The binder, a nanobody, covered a patch of helices, strands and loops on a Desulfomicrobiaceae protein containing a putative pyridoxamine 5'-phosphate oxidase domain. The patch mixed exposed nonpolar side chains with charged residues and accessible backbone. All structures and binding effects here were computed and would need experimental confirmation.

Target: MSDFVDTDVRTRALALMGAERSAVLALCHEGRPRCFQMAVALEAEGRRVYLATSQDSSKYSMLLACPWVCLFFSTARNRDSDPQHAATLEVQGVIEPVAGAHKLQARQLLVARHGALEQFLCNPGTRILAVRMTRLVLTERFQQVAVLDVDS

Starting nanobody: QVQLVESGGGLVQAGGSLRLSCAASESISSFFSVGWFRQAPGPEREFVATIELEGGGTYYRNSVKGRFTISRDNAKNTVYLQMNNMKPEDTAVYYCAARGDYISSSSKGPYYWGQGTQVTVSS

In silico complex, binder last:
């Protein structure tokens, strides 16, 4: 019963992001959408999602040109029951660079979730970025939608 | 507190050159990147070019690659946009835009903006 009137959308969204190791990054490039699957890690304070890409990638140059992005998480596992049981989360946000002590934190979180990324994250051309969350759209239990504006 | 002042705009004939300057009130090396956007009549500013202040990586909108060059002078706290072989479609208000790291926590969006400088390319 509390699940239907749960006003703590933030807690459920953070739990989903903490459980899902990857997300689809959606971005806009010269008026057209592009999507990329990304390894991600949730910030300890729950306001940012970390990811990494090569400075030489087309995705990095696109993010510098337009920092408004969306991360899409899904619990779907290609099952017939997914339309009824899977949850999705749209995280609307802004790409920010990551520097200083936050870079160390972000690297540690990314490596902890994605042990295979350790070498990539040590390359001097690898850029660690954050998506600062501005809006969360959580869809659960077949079209039950909750929206949270995240201001900071 | 961060102030960005553009200069160097004006009228230029098609095929001509113009150099824009963006002077910052703080050391530009404290920013992640400094770059340029432009706005022709219409609702949106479009990306033109940016330079990363660490490492010096440069990035350009496809339509200006080979014609425009972004550079910096750390001693003068200034970023430059050299615009060559200019075309009428380059006519716009050009804005300097700087990005800090996310710890700087600007609540007004990802950029610190200058006031803009008009560039007009005549045929």
């Amino acid at each position: 019963m509390s699940d239907f009137v749960d006003t703590d959308v933030r807690t459920r969204a953070l739990a989903l992001m903490g459980a899902e190791r990857s997300a689809v990054l959606a971005l806009c490039h010269e008026g057209r959408p592009r999507c990329f699957q990304m390894a991600v890690a949730l910030e300890a304070e729950g306001r940012r999602v970390y990811l990494a890409t090569s400075q030489d990638s087309s995705k990095y140059s696109m993010l510098l040109a337009c920092p408004w992005v969306c991360l899409f998480f899904s619990t779907a596992r290609n099952r017939d029951s997914d339309p009824q049981h899977a949850a999705t989360l749209e995280v609307q946000g802004v790409i920010e660079p990551v520097a200083g002590a936050h870079k160390l934190q972000a690297r540690q979180l990314l490596v902890a979730r994605h042990g295979a990324l350790e070498q990539f994250l040590c390359n001097p051309g690898t850029r660690i970025l954050a998506v600062r969350m501005t809006r969360l759209v959580l869809t659960e239990r077949f079209q039950q939608v909750a929206v949270l504006d995240v201001d900071s | 507190q961060v102030q960005l002042v553009e200069s160097g705009g004006g009228l230029v004939q098609a095929g001509g050159s113009l150099r824009l300057s963006c002077a910052a009130s703080e050391s530009i090396s404290s920013f992640f990147s400094v770059g340029w956007f432009r706005q022709a009549p219409g609702p949106e500013r479009e990306f033109v070019a940016t330079i990363e202040l660490e490492g010096g990586g440069t990035y350009y909108r496809n339509s200006v690659k080979g014609r425009f060059t972004i550079s910096r002078d750390n001693a003068k706290n200034t970023v430059y946009l050299q615009m060559n072989n200019m075309k009428p479609e380059d006519t716009a208000v050009y804005y300097c835009a700087a990005r800090g790291d996310y710890i700087s926590s600007s609540s007004k969006g990802p950029y610190y903006w200058g006031q803009g400088t008009q560039v007009t390319v005549s045929s």

Numbering runs sequentially along each chain, without an antibody scheme. Each mutant was made from the incumbent, the best design up to that point.

## Mutant 1

Binder Glu52 to Gly came with Tyr111 to Glu. Glu52, in CDR2, had hydrogen-bonded to target Tyr60 and formed a salt bridge with Arg127; Tyr111, in CDR3, had touched target Pro67 and bonded to the Leu64 backbone. Against the incumbent, the computed outcome was negative for binding. No reliable pose emerged, and either lost anchor could have been responsible.

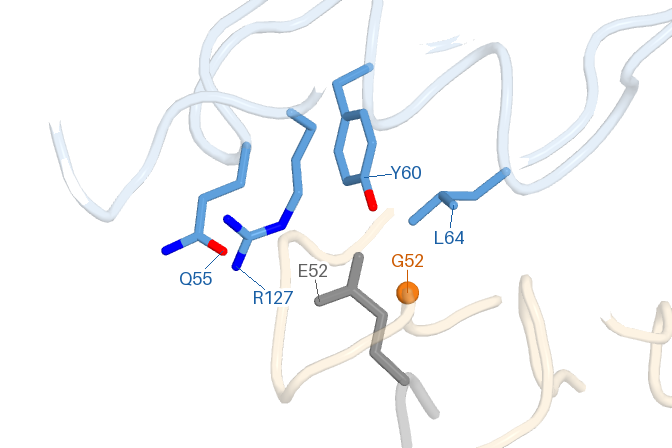
Glu52 to Gly near target Tyr60 and Arg127, with the old side chain gray, the new one orange and target residues blue. These views use one predicted model apiece and draw its polar contacts as dashes; the text follows the consensus of the predictions, so the two can differ.

## Mutant 2

CDR3 took three replacements: Arg99 to Met, Tyr102 to Leu and Tyr111 to Val. Arg99 had bonded to the target's Ile95 backbone, and Tyr111 to that of Leu64. Tyr102 had lain against target Arg48, Glu96 and Val98 and bonded to Tyr50 and His102. Predicted association was disfavored relative to the incumbent. The pose was uncertain, perhaps because three hydrogen-bonding side chains went at once.

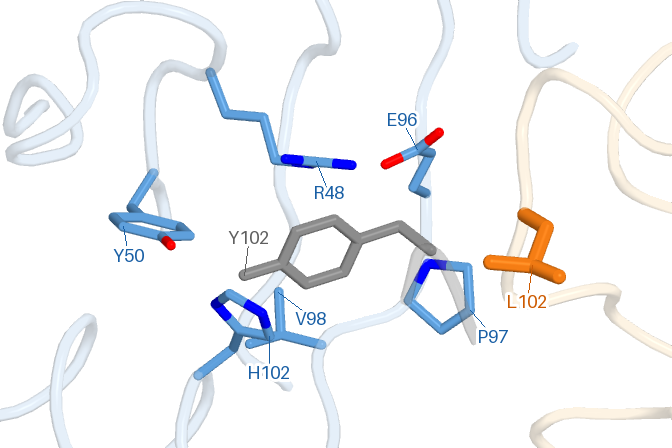
Tyr102 to Leu near target Arg48, Tyr50 and His102.

## Mutant 3

Binder Arg99 to Ser alone replaced the side chain bonded to the target's Ile95 backbone. The modelled interaction was undermined, leaving no dependable pose. Serine was probably too short to reach that backbone or pack nearby.

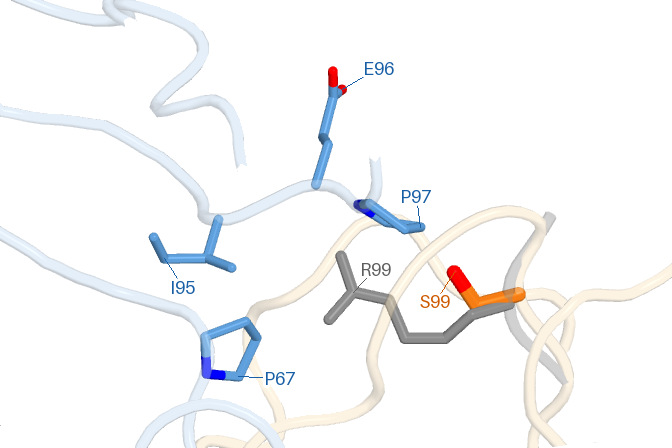
Arg99 to Ser, overlaid on the earlier pose, near target Ile95 and Pro97.

## Mutant 4

Phe32 to Ile, in CDR1, accompanied Tyr102 to Trp. Phe32 had rested on target Pro97, and Tyr102 beside target Arg48 and Val98. The computed effect on binding was negative, and the binder could not be placed confidently. Lost aromatic contact at 32 or excess bulk at 102 might explain it.

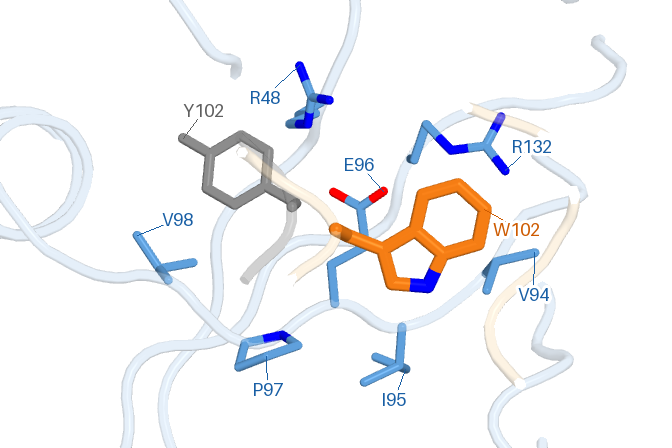
Tyr102 to Trp near target Arg48, Val98 and Arg132.

## Mutant 5

Binder Arg99 to Lys and Tyr102 to Ala altered the contacts with the target's Ile95 backbone and its site around Val98, respectively. The predictions favored the incumbent over this mutant. No trustworthy pose resulted. Lysine kept the charge, but alanine presumably left its site largely empty.

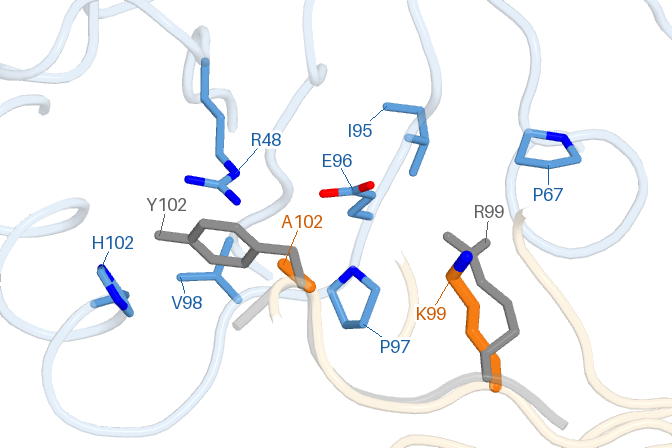
Tyr102 to Ala and Arg99 to Lys near target Ile95, Val98 and His102.

## Mutant 6

Binder Thr50 to Lys and Tyr59 to Val both fell in CDR2. Both old residues had touched target Leu64, and Tyr59 also Tyr60 and Ser61. The pair undermined the predicted interaction and left the pose unresolved. A charge beside leucine may have been costly, though the replacements were not separated.

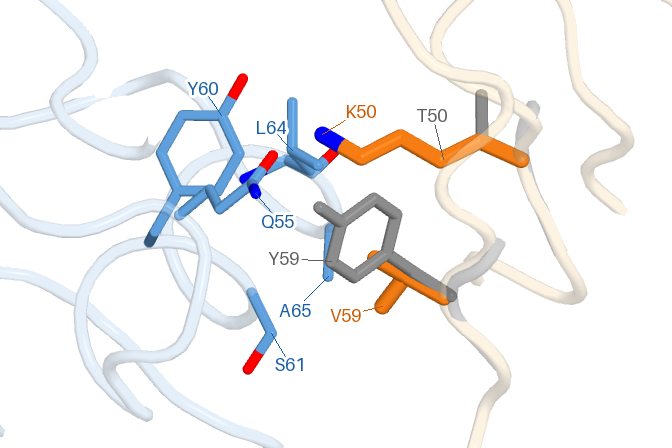
Tyr59 to Val and Thr50 to Lys, overlaid on the earlier pose, near target Tyr60 and Leu64.

## Mutant 7

Binder Tyr59 to Ser removed the ring lying across target Tyr60, Ser61 and Leu64. The result was computed to be negative for binding, with no settled pose. A small polar residue likely covered this helix poorly.

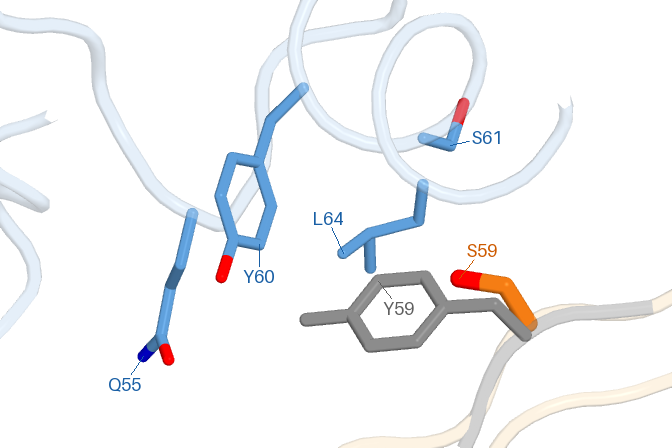
Tyr59 to Ser, overlaid on the earlier pose, near target Tyr60, Ser61 and Leu64.

## Mutant 8

Binder Tyr102 to Met replaced the ring that had bonded to target Tyr50 and His102. Predicted association was favored over the incumbent, and the replacement was carried forward. Methionine gave up those bonds but packed against target Arg48, Tyr50, Glu96, Val98 and His102, while its backbone bonded to that of Pro97. A flexible chain seemingly fitted better than a rigid ring.

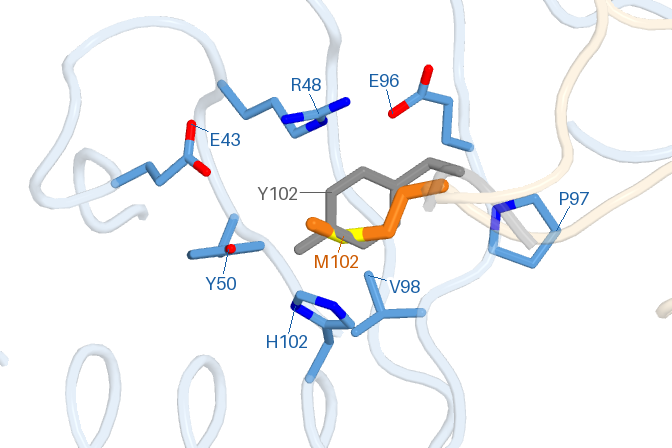
Tyr102 to Met near target Arg48, Tyr50, Pro97 and His102.

## Mutant 9

Binder Phe32 to Trp came with Ile103 to Gly. The old residues had touched target Pro97 and His102, respectively. The modelled interaction was greatly reinforced, and both replacements were kept.

Trp32 bonded to target Tyr60 and spread over Leu64, Ile95, Glu96, Pro97 and Leu129. The Gly103 backbone bonded to target Glu96, although Met102 lost its Glu96 contact and its bond to Pro97. The larger ring may have bridged helix and strand while glycine let the loop settle, but neither was tested alone.

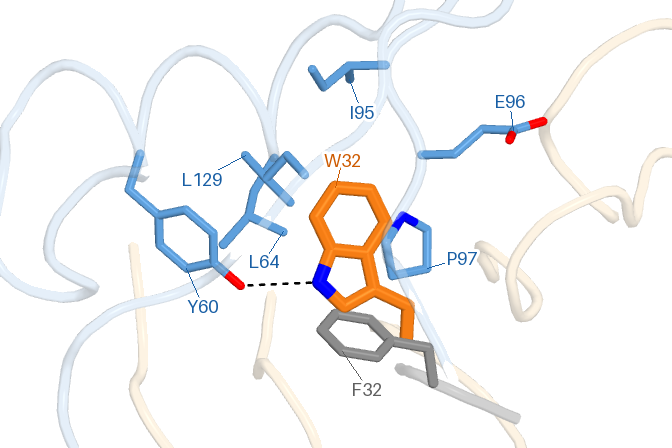
Phe32 to Trp near target Tyr60, Leu64, Ile95 and Pro97.

## Mutant 10

Binder Met102 to Tyr was paired with Pro110 to Trp. Met102 had contacted target Arg48, Val98 and His102, and Pro110 target Pro67, Trp68 and Val94. The computed outcome was strongly negative for binding. Tyr102 retained only His102, Trp110 only Pro67, and the Gly103 bond disappeared. Two bulky rings probably displaced CDR3, despite new bonds from Arg99 to the target backbone.

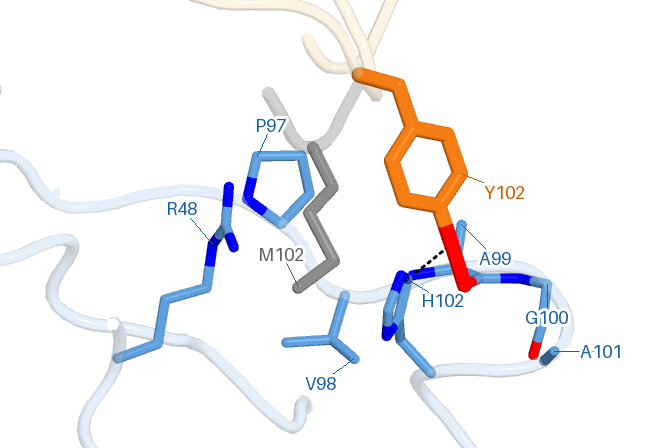
Met102 to Tyr near target Arg48, Val98 and His102.

## Mutant 11

Binder Thr50 to Ile accompanied Glu54 to Met. Thr50 had touched target Leu64, while Glu54 had only grazed target Lys103 and Arg127. Predicted association was heavily disfavored, and no credible pose was found. These modest contacts did not explain so large a loss, though crowding or lost charge attraction was possible.

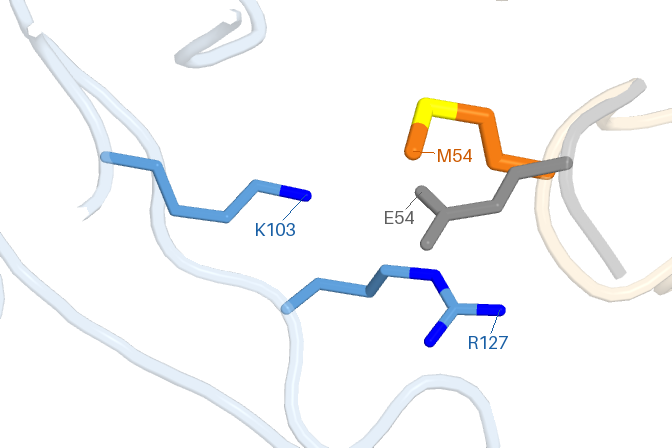
Glu54 to Met, overlaid on the earlier pose, near target Lys103 and Arg127.

## Mutant 12

The binder received Glu52 to Met, Tyr59 to Glu and Tyr111 to Gly. Glu52 had paired with target Arg127, Tyr59 had covered the Tyr60 helix, and Tyr111 had touched target Pro67 and bonded to the Ala65 backbone. The modelled interaction was severely undermined, with no reliable pose. Losing a salt bridge and two rings together was the likely cause.

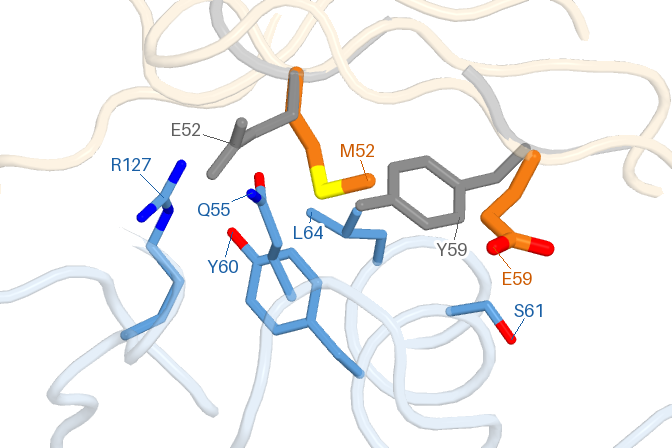
Tyr59 to Glu and Glu52 to Met, overlaid on the earlier pose, near target Tyr60, Leu64 and Arg127.

## Mutant 13

Binder Trp32 to Gly, Tyr59 to Asp and Arg99 to Lys were combined. Trp32 had spanned target Tyr60 and Pro97, Tyr59 had lain on target Leu64, and Arg99 had bonded to the target's Ile95 backbone. The computed effect on binding was sharply negative, and the pose was uncertain. Removing both rings presumably cost much of the nonpolar contact.

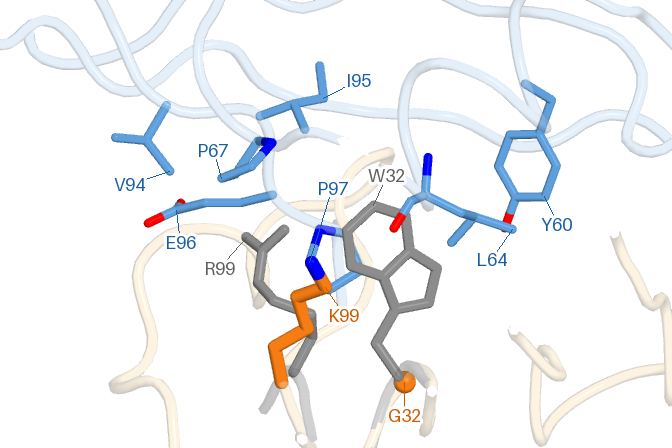
Trp32 to Gly and Arg99 to Lys near target Tyr60, Ile95 and Pro97.

## Mutant 14

The binder took Gly57 to Ser, Arg99 to Met and Asp101 to Tyr. Gly57 had lacked steady contact, Arg99 had bonded to the target's Ile95 backbone, and Asp101 had brushed target Pro97 and Ala99. Predicted association was favored over the incumbent, and all three were carried forward.

Met99 packed between target Pro67 and Pro97, while Ser57 and Tyr101 made only glancing contact. Trp32 traded packing on target Tyr60, Leu64 and Ile95 for Arg127, and binder Phe37 reached target Ala65. Nonpolar contact with the prolines plausibly made up for the lost bond, though no replacement was isolated.

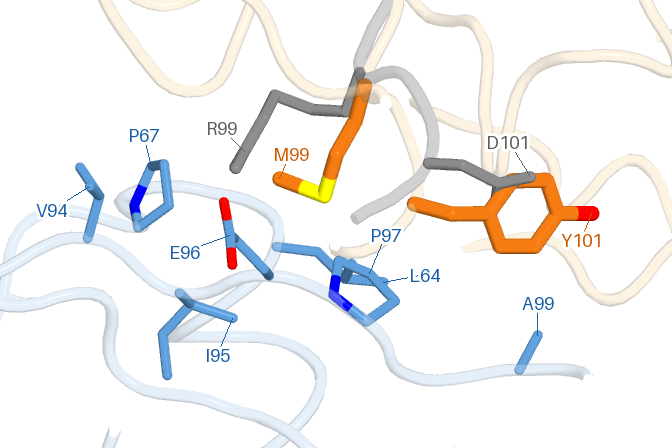
Arg99 to Met and Asp101 to Tyr near target Pro67, Pro97 and Ala99.

## Mutant 15

Binder Tyr59 to Leu came with Met102 to Glu. Tyr59 had touched target Tyr60 and Leu64, and Met102 target Arg48, Tyr50, Val98 and His102. The predicted interaction was badly undermined. Leu59 touched only target Ser61. Glu102 gained a salt bridge to target Arg48 and bonds to Tyr50 and His102, but sat near target Glu43. Repulsion, the cost of burying a charge, or lost helix contact may have outweighed those gains.

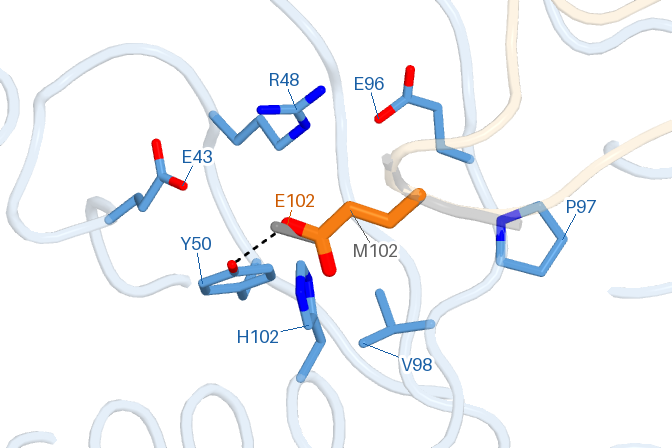
Met102 to Glu near target Glu43, Arg48, Tyr50 and His102.

## Mutant 16

Binder Tyr101 to Leu accompanied Gly109 to Lys. Tyr101 had skimmed target Pro97, and Gly109 had no consistent partner. The computed outcome was essentially flat for binding, so the incumbent stayed. Leu101 packed against target Pro97 and Ala99, and Lys109 grazed target Arg132. These contacts were probably too peripheral to matter.

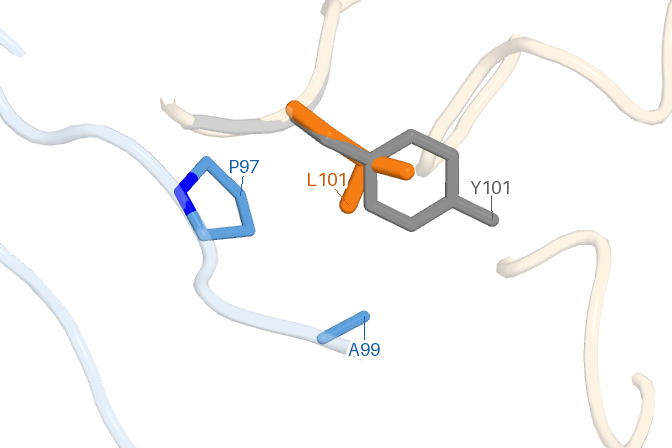
Tyr101 to Leu near target Pro97 and Ala99.

## Mutant 17

Binder Tyr59 to Val alone replaced the ring on target Tyr60 and Leu64. Predicted association was about on par with the incumbent, which was retained. Val59 touched target Ser61 and Leu64, and Trp32 regained its packing on Tyr60 and Leu64, while binder Arg61 lost a salt bridge to target Glu30. Neighbors apparently compensated for the smaller side chain in this background.

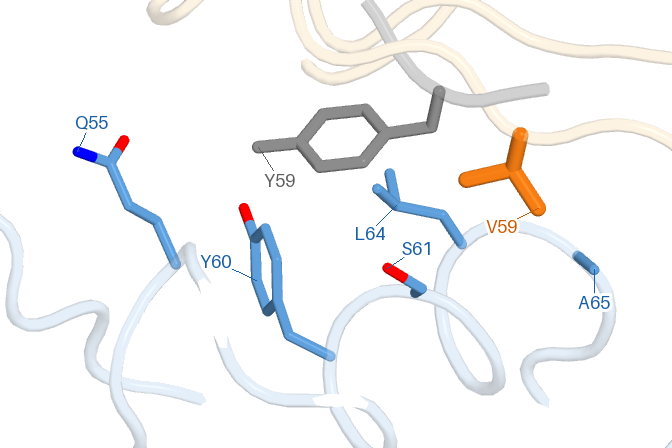
Tyr59 to Val near target Tyr60, Ser61 and Leu64.

## What the predictions favored

The best design was mutant 14, with a confidently modelled interface and far better predicted binding than the start. It carried Phe32 to Trp, Gly57 to Ser, Arg99 to Met, Asp101 to Tyr, Tyr102 to Met and Ile103 to Gly.

Final nanobody: QVQLVESGGGLVQAGGSLRLSCAASESISSFWSVGWFRQAPGPEREFVATIELEGGSTYYRNSVKGRFTISRDNAKNTVYLQMNNMKPEDTAVYYCAAMGYMGSSSSKGPYYWGQGTQVTVSS

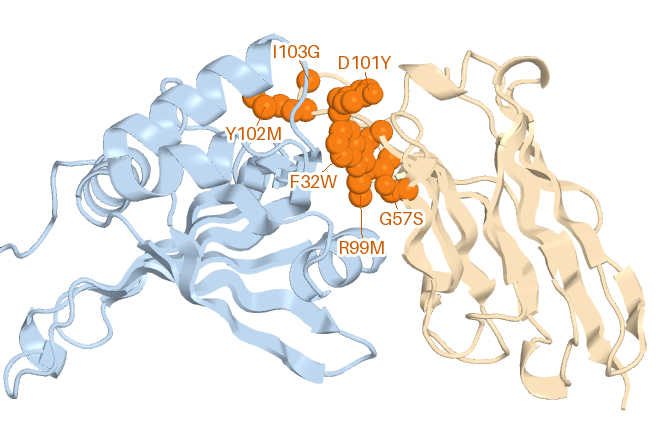
The final complex, with the target pale blue, the binder pale orange and side chains differing from the start as orange spheres.

The predictions favored a flexible nonpolar chain at binder position 102, against target Arg48, Tyr50, Val98 and His102. Alongside other replacements, they also favored tryptophan at 32 reaching target Tyr60 and Pro97, glycine at 103, and methionine at 99 between target Pro67 and Pro97. Binder Glu52 by target Arg127, and Pro110 and Tyr111 over target Pro67, remained throughout, although their replacements were never isolated. Position 59 suited tyrosine or, in the final background, valine against target Leu64.

The predictions disfavored serine at 59 or 99 in the starting design. Combinations that replaced Thr50, put acids at 59 or 102, added bulky rings at 102 or 110, or stripped several anchors at once also fared poorly.